# Mutating a minibinder against a Treponema LuxR-family regulatory protein

Target sequence: MLNNSEWEEIKIDLISLYNKKNNSSSEEIENQLLKLLVNNNKIEKLDEKLPAIQIKYILSDREIEVIKKLIDGRTNLEISESLAISISTVKKHIYNIFNKTGVSSRTQLLNLVYNIQLD

Starting binder sequence: SAEEQARQAAEVARLARMAMDALLADGDVSEENREERRRLMAILDELKRRAPTPEIREIYDEFRRN

Predicted complex (target, then binder):
């Protein structure tokens, strides 16, 4: 029997192994991994973690809204529909988020949010 | 609950198969790749002991053969 924290740690370790070999993983694979992580309730303290990320990396309120959708495993199209903006605008937000946070994938972004220190 | 453990195990099995396929895909014999393979093997050993399912067993057996 494993508790929820142990399950989450195993999933993050497996995603890390996958990402090391596939820096340019397909959007579909990343979305499936993100959906799997979200479904196991690993987003504890998300209401504290997102503000901490926003402050640390100087992210706009819009960029935080996009991060919330990325963490949910939404595609660029789904994000554009949800926020009533173009796909090209979504891509620009994602590019800015990745540049500001220093990650290169949605999975790395999820890992960054998951591991943020709350002090 | 048993239902939640089974759901978690199925999610983990899908991720483990993806990681295994990535690690085996290119014939990489570097020490970095060998260390990553050892990490996956350790994870699969723990899963086999603590959350055995047919899927986890199949992945474990396939990875061990390679």

The target was a LuxR-family regulatory protein from Treponema, possibly a single domain of it. Its largely helical site offered nonpolar side chains such as Trp7, Leu14, Tyr18 and Leu36, bordered by lysines and asparagines. The 66-residue binder faced it mainly with helices 1 and 2. All structures and binding effects were computed, not measured.

## Step 1: M18I/D28Q

Binder Met18 lay against target Tyr18, and Asp28, in a loop, formed a salt bridge with target Lys21. The pair left predicted binding about unchanged and was not kept. Ile18 added target Leu33, while Gln28 made no lasting contact. Either both mutations mattered little or they offset each other.

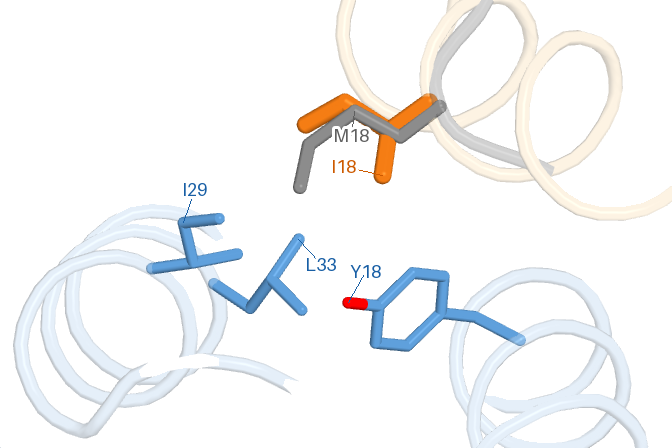
M18I near target Tyr18, Ile29 and Leu33, with the old side chain gray, the new one orange and target residues blue. Each close-up shows one of several predicted models, with close polar atoms joined by dashes; the description keeps to bonds found in a majority of the models.

## Step 2: Q8N/A19V

In helix 1, Gln8 touched target Trp7 and hydrogen-bonded to target Lys11, while Ala19 grazed the site. The mutations were predicted to be tolerated, without benefit, and were dropped. Asn8 preserved both contacts. Val19 reached target Leu14, Leu17 and Tyr18, but binder Leu40 lost Leu17, perhaps cancelling any advantage.

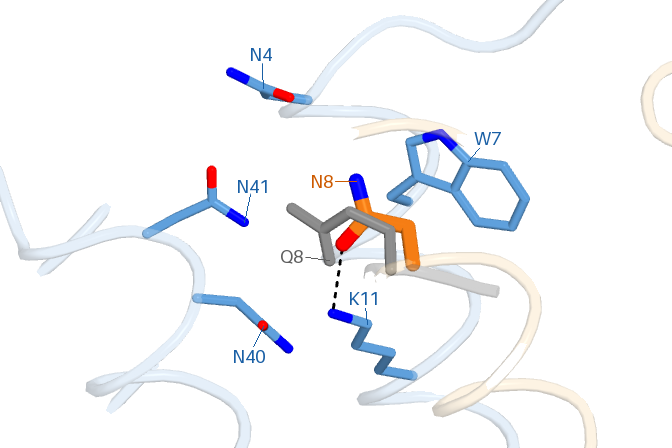
Q8N with target Trp7, Lys11 and Asn40.

## Step 3: L15I/M18I

Binder Leu15 rested on target Lys11, Leu14 and Leu36, and Met18 on target Tyr18. The modelled interaction got stronger, making this variant the current lead. Both isoleucines kept the old contacts and added target Leu33, suggesting a closer fit to the hydrophobic patch. Since M18I had brought no gain alongside D28Q, L15I or the combination probably mattered.

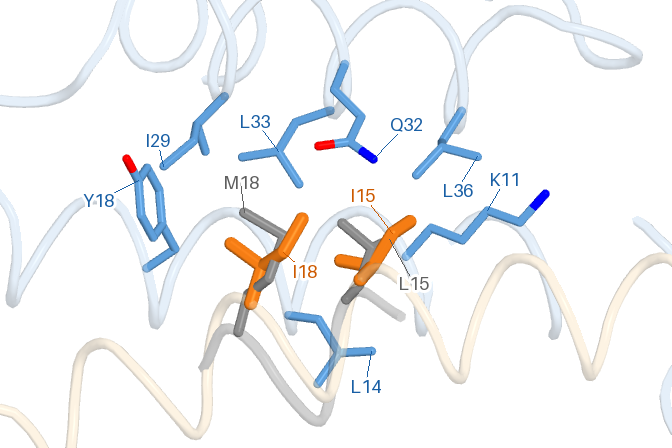
L15I/M18I among target Leu14, Tyr18, Leu33 and Leu36.

## Step 4: A16E/A19G/R50G

Binder Ala16 touched target Leu14, and Ala19 brushed the same area. Arg50, in helix 2, hydrogen-bonded to the backbone of target Met1 and paired with target Glu6. A large predicted loss followed, and the variant was discarded. It could not be placed reliably on the target. A charge beside leucine, helix-destabilizing glycines and the missing arginine were all plausible causes.

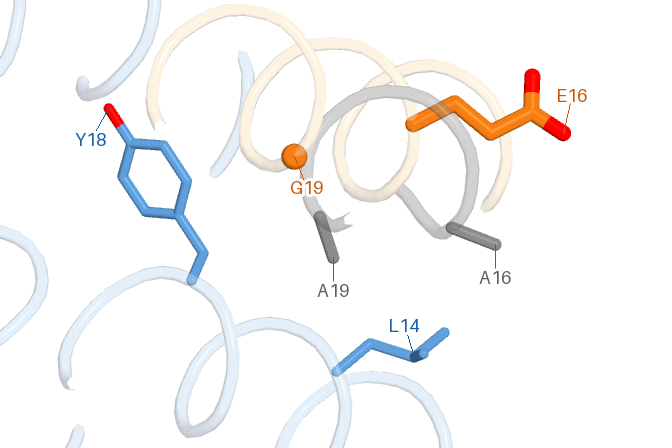
A16E/A19G laid onto the earlier design's pose, near target Leu14 and Tyr18.

## Step 5: R14A/D28Q

Binder Arg14 leaned on target Leu36, while Asp28 still paired with target Lys21. These mutations were predicted to strengthen binding, and both entered the current lead. Ala14 retained Leu36, Gln28 gave up the salt bridge, and binder Glu11 gained a hydrogen bond to target Asn40. Helix-favoring alanine may have supplied the useful contact without a long, charged side chain.

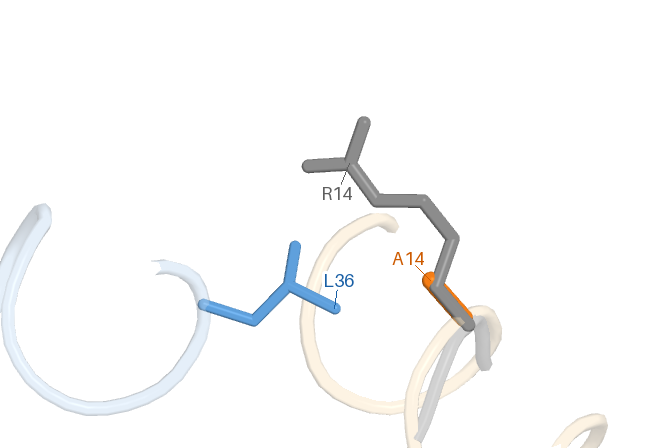
R14A beside target Leu36.

## Step 6: I15P/I18A

Binder Ile15 and Ile18 together covered a patch including target Leu14, Tyr18, Leu33 and Leu36. Replacing them was predicted to be severely damaging, so both stayed. The variant had no dependable binding geometry. Proline probably disrupted helix 1, while alanine would have left hydrophobic surface uncovered.

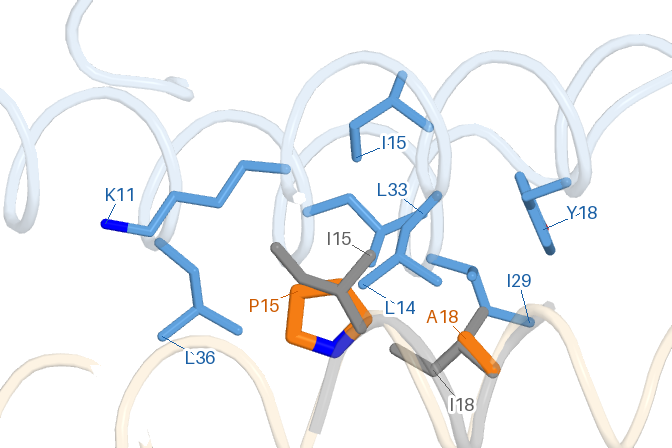
I15P/I18A facing target Leu14, Tyr18, Leu33 and Leu36.

## Step 7: Q5V/E11M

Binder Gln5 touched target Met1 and Trp7 and hydrogen-bonded to the backbone of target Leu2. Glu11 formed a salt bridge with target Lys11 and hydrogen bonds to Asn39 and Asn40. The modelled interaction became much weaker, and the current lead stood. Val5 kept only Met1, and Met11 made only packing contacts. Losing polar bonds at either position could explain the decline.

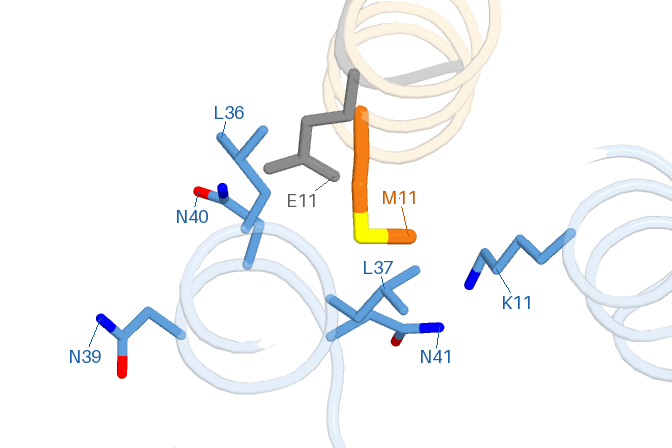
E11M among target Lys11, Leu36, Asn39 and Asn40.

## Step 8: Q5L/R7N/E32K

Binder Gln5 held the target's N-terminal segment, Arg7 skimmed target Asn40, and Glu32, in helix 2, had no stable partner. The set was predicted to weaken binding sharply and was rejected. Leu5 still touched target Met1 and Trp7, but its side chain could not hydrogen-bond to the backbone. With Asn7 and Lys32 making no lasting contacts, that missing bond was a likely contributor.

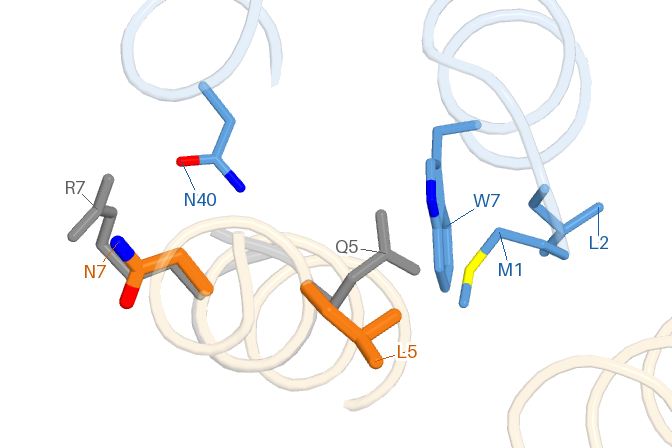
Q5L/R7N near target Met1, Leu2, Trp7 and Asn40.

## Step 9: Q5Y/R7S/L23E

Besides Gln5 and Arg7, this step changed binder Leu23, which lay against target Lys21. The result was a large predicted loss, and nothing was carried forward. Glu23 gained a salt bridge to Lys21, and Ser7 remained peripheral. Tyr5, however, lacked the bond to target Leu2, and binder Arg50 lost its backbone-to-backbone bond with target Met1. A looser grip on the N-terminus may have outweighed the new ion pair.

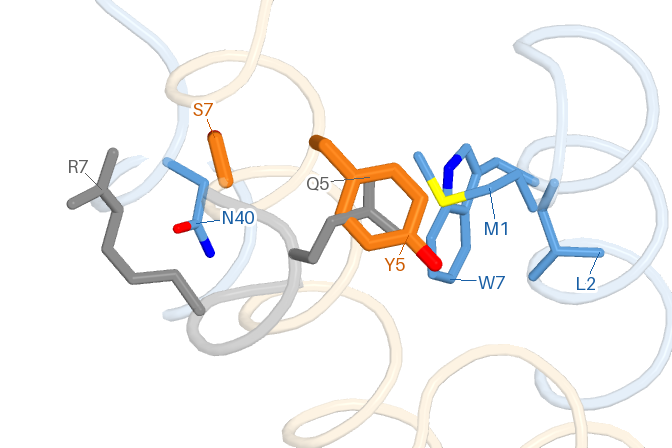
Q5Y/R7S near target Met1, Leu2, Trp7 and Asn40.

## Step 10: A9I/A51G

Binder Ala9, in helix 1, and Ala51, in a loop, both touched target Trp7. Predicted binding weakened greatly, so the alanines were retained. No convincing complex emerged. Isoleucine may have crowded the tryptophan, while glycine removed a methyl group and may have loosened the loop.

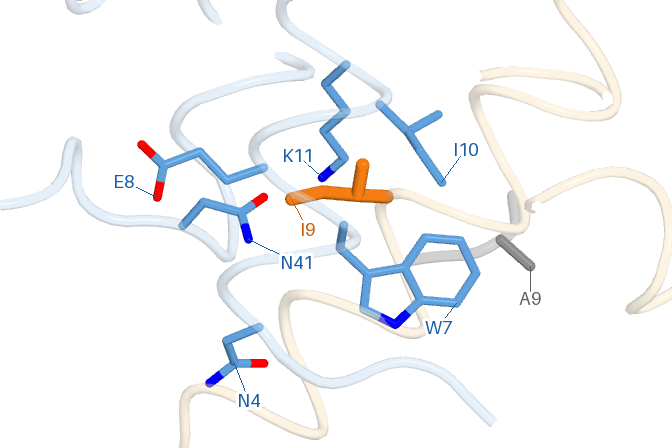
A9I laid onto the earlier design's pose, near target Trp7, Ile10 and Lys11.

## Step 11: E4K/E36D

Binder Glu4 just reached target Asn4, and Glu36, in helix 2, rested on target Leu17. The modelled interaction got weaker, and the pair was set aside. Lys4 had no steady partner, yet Asp36 gained salt bridges to target Lys20 and Lys21. The contacts did not explain the loss, though aspartate generally suits helices less well than glutamate.

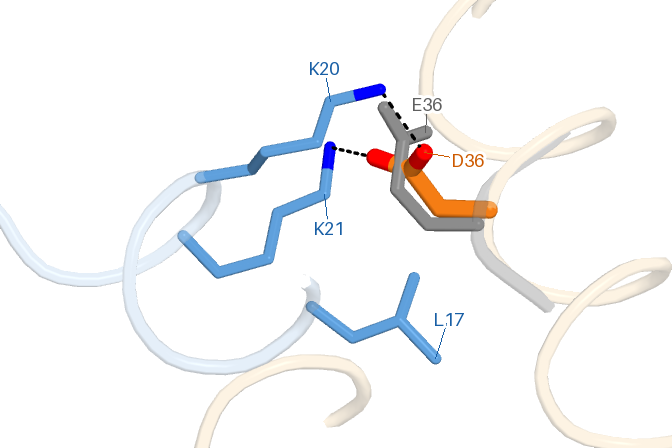
E36D with target Leu17, Lys20 and Lys21.

## Step 12: A14V/R39Q

Binder Ala14 touched target Leu36. Arg39, in helix 2, lay on target Leu17, near the like charge of Lys20. The mutations were predicted to be strongly damaging and were dropped. Both packing contacts survived and the charge repulsion disappeared, but binder Glu11 lost target Asn39. Valine, which branches close to the backbone, may have disturbed that part of helix 1.

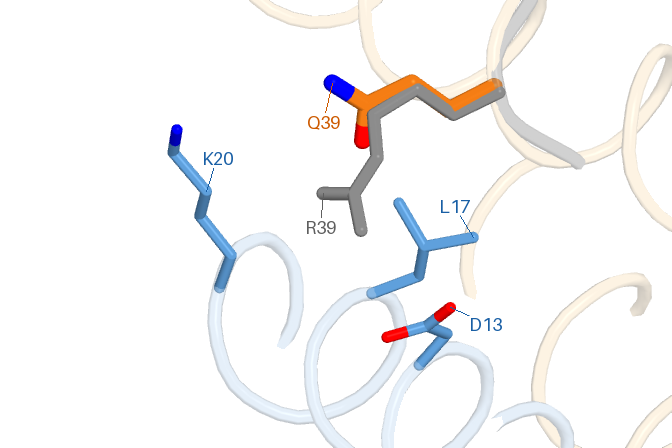
R39Q near target Asp13, Leu17 and Lys20.

## Step 13: V12I/A16G

Binder Val12 nestled among target Trp7, Ile10 and Lys11, while Ala16 met target Leu14. A steep predicted loss left the current lead in place. Ile12 reached Leu14, but Gly16 hardly touched it, and binder Glu11 lost target Leu36 and Asn39. Added bulk or glycine's flexibility may have unsettled the helix.

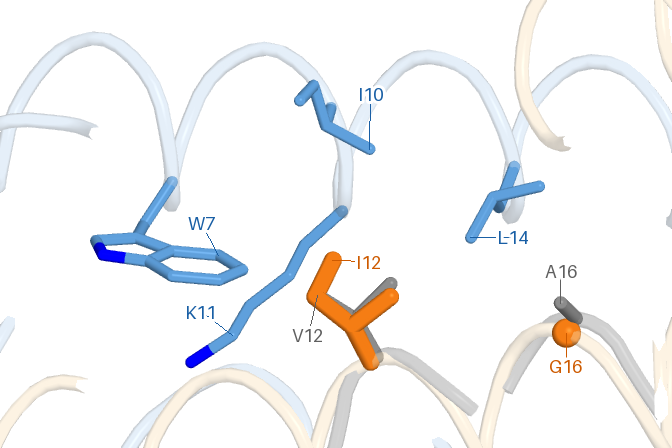
V12I/A16G against target Trp7, Ile10, Lys11 and Leu14.

## Step 14: A2G/E11D/R64A

Binder Glu11 engaged target Lys11, Leu36, Asn39 and Asn40. Ala2 and Arg64, in helices 1 and 3, had no regular target contacts. The combination was predicted to be advantageous and became the current lead. Asp11 gave up the salt bridge but kept Leu36 and the hydrogen bonds to both asparagines, while Gly2 and Ala64 stayed clear. The shorter carboxylate may have fitted better, although its contribution was not isolated.

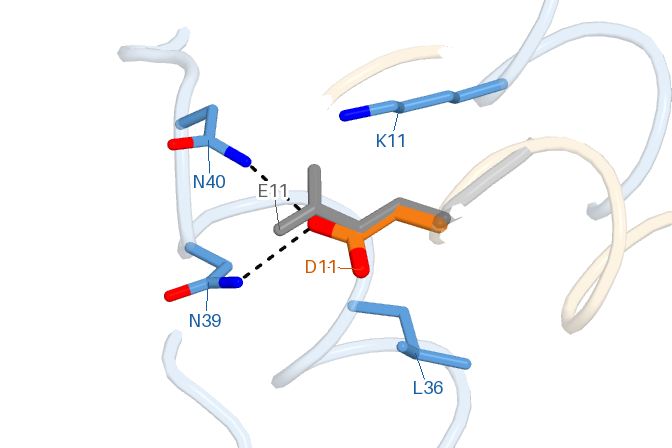
E11D with target Lys11, Leu36, Asn39 and Asn40.

## Step 15: A14V/D26N

Binder Ala14 sat against target Leu36. Asp26, late in helix 1, touched target Lys21 and hydrogen-bonded to the loop at Asn22 and Asn23. The modelled interaction got far weaker, and neither mutation was kept. The binder shifted, with Val14 still on Leu36 but Asn26 only brushing Lys21. Neutral asparagine probably held the loop less well, though valine had also accompanied the loss in step 12.

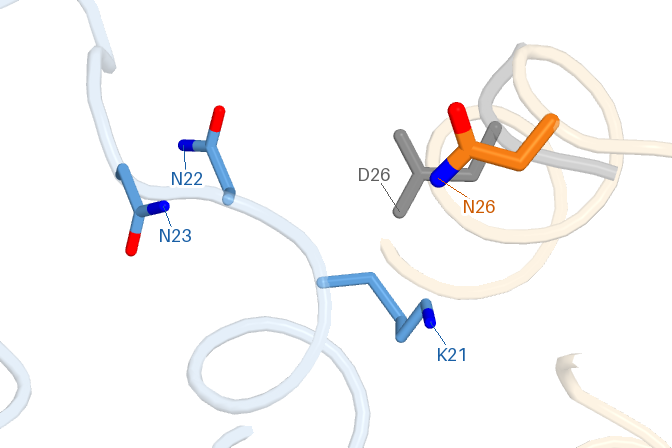
D26N beside target Lys21, Asn22 and Asn23.

## Step 16: Q5R/A14I/E36D

Binder Gln5 bonded to the backbone of target Leu2, Ala14 touched target Leu36, and Glu36 lay along target Leu17 and Lys20. This set was predicted to weaken binding greatly and was rejected. Its placement was too uncertain to assign contacts. Every position had featured in an earlier loss, so no single mutation could be blamed.

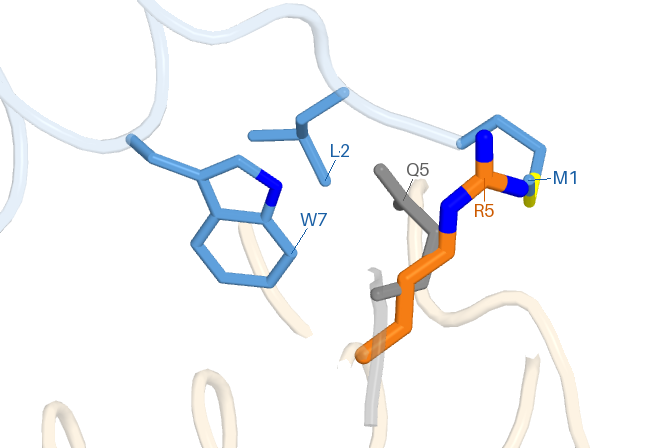
Q5R laid onto the earlier design's pose, near target Met1, Leu2 and Trp7.

## The resulting design

The best design came from step 14 and carried A2G/E11D/R14A/L15I/M18I/D28Q/R64A. Its interface was confidently modelled, and its predicted binding was far stronger than at the start.

Final binder sequence: SGEEQARQAADVAAIARIAMDALLADGQVSEENREERRRLMAILDELKRRAPTPEIREIYDEFARN

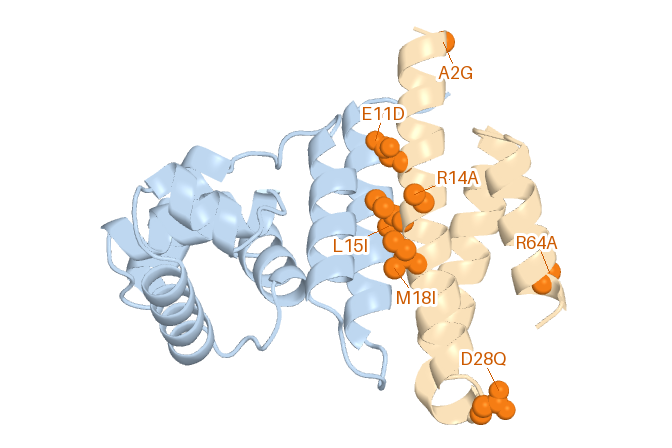
The final complex, with the target pale blue, the binder pale orange and side chains that differ from the start as orange spheres.

## What this target wants from a binder

The predictions favored a hydrophobic face on helix 1, with binder Val12 against target Trp7 and Ile10, and Ile15 and Ile18 around target Leu33. Small alanines suited binder positions 9, 14, 16 and 51. Helix 2 completed the face with Leu40, Ile43 and Leu47, which were never varied.

Around this core, the predictions favored polar anchors: binder Gln5 and Arg50 at the target's N-terminus, Asp11 at target Asn39 and Asn40, and Asp26 at target Asn22 and Asn23. Binder position 8 accepted either glutamine or asparagine.

Predicted losses accompanied every replacement of binder Gln5, valine or isoleucine at position 14, aspartate at 36, and glycine or proline within the contacting face, though always alongside other mutations. Extra salt bridges were no guarantee of a predicted gain, and the best design did without those once formed by binder positions 11 and 28.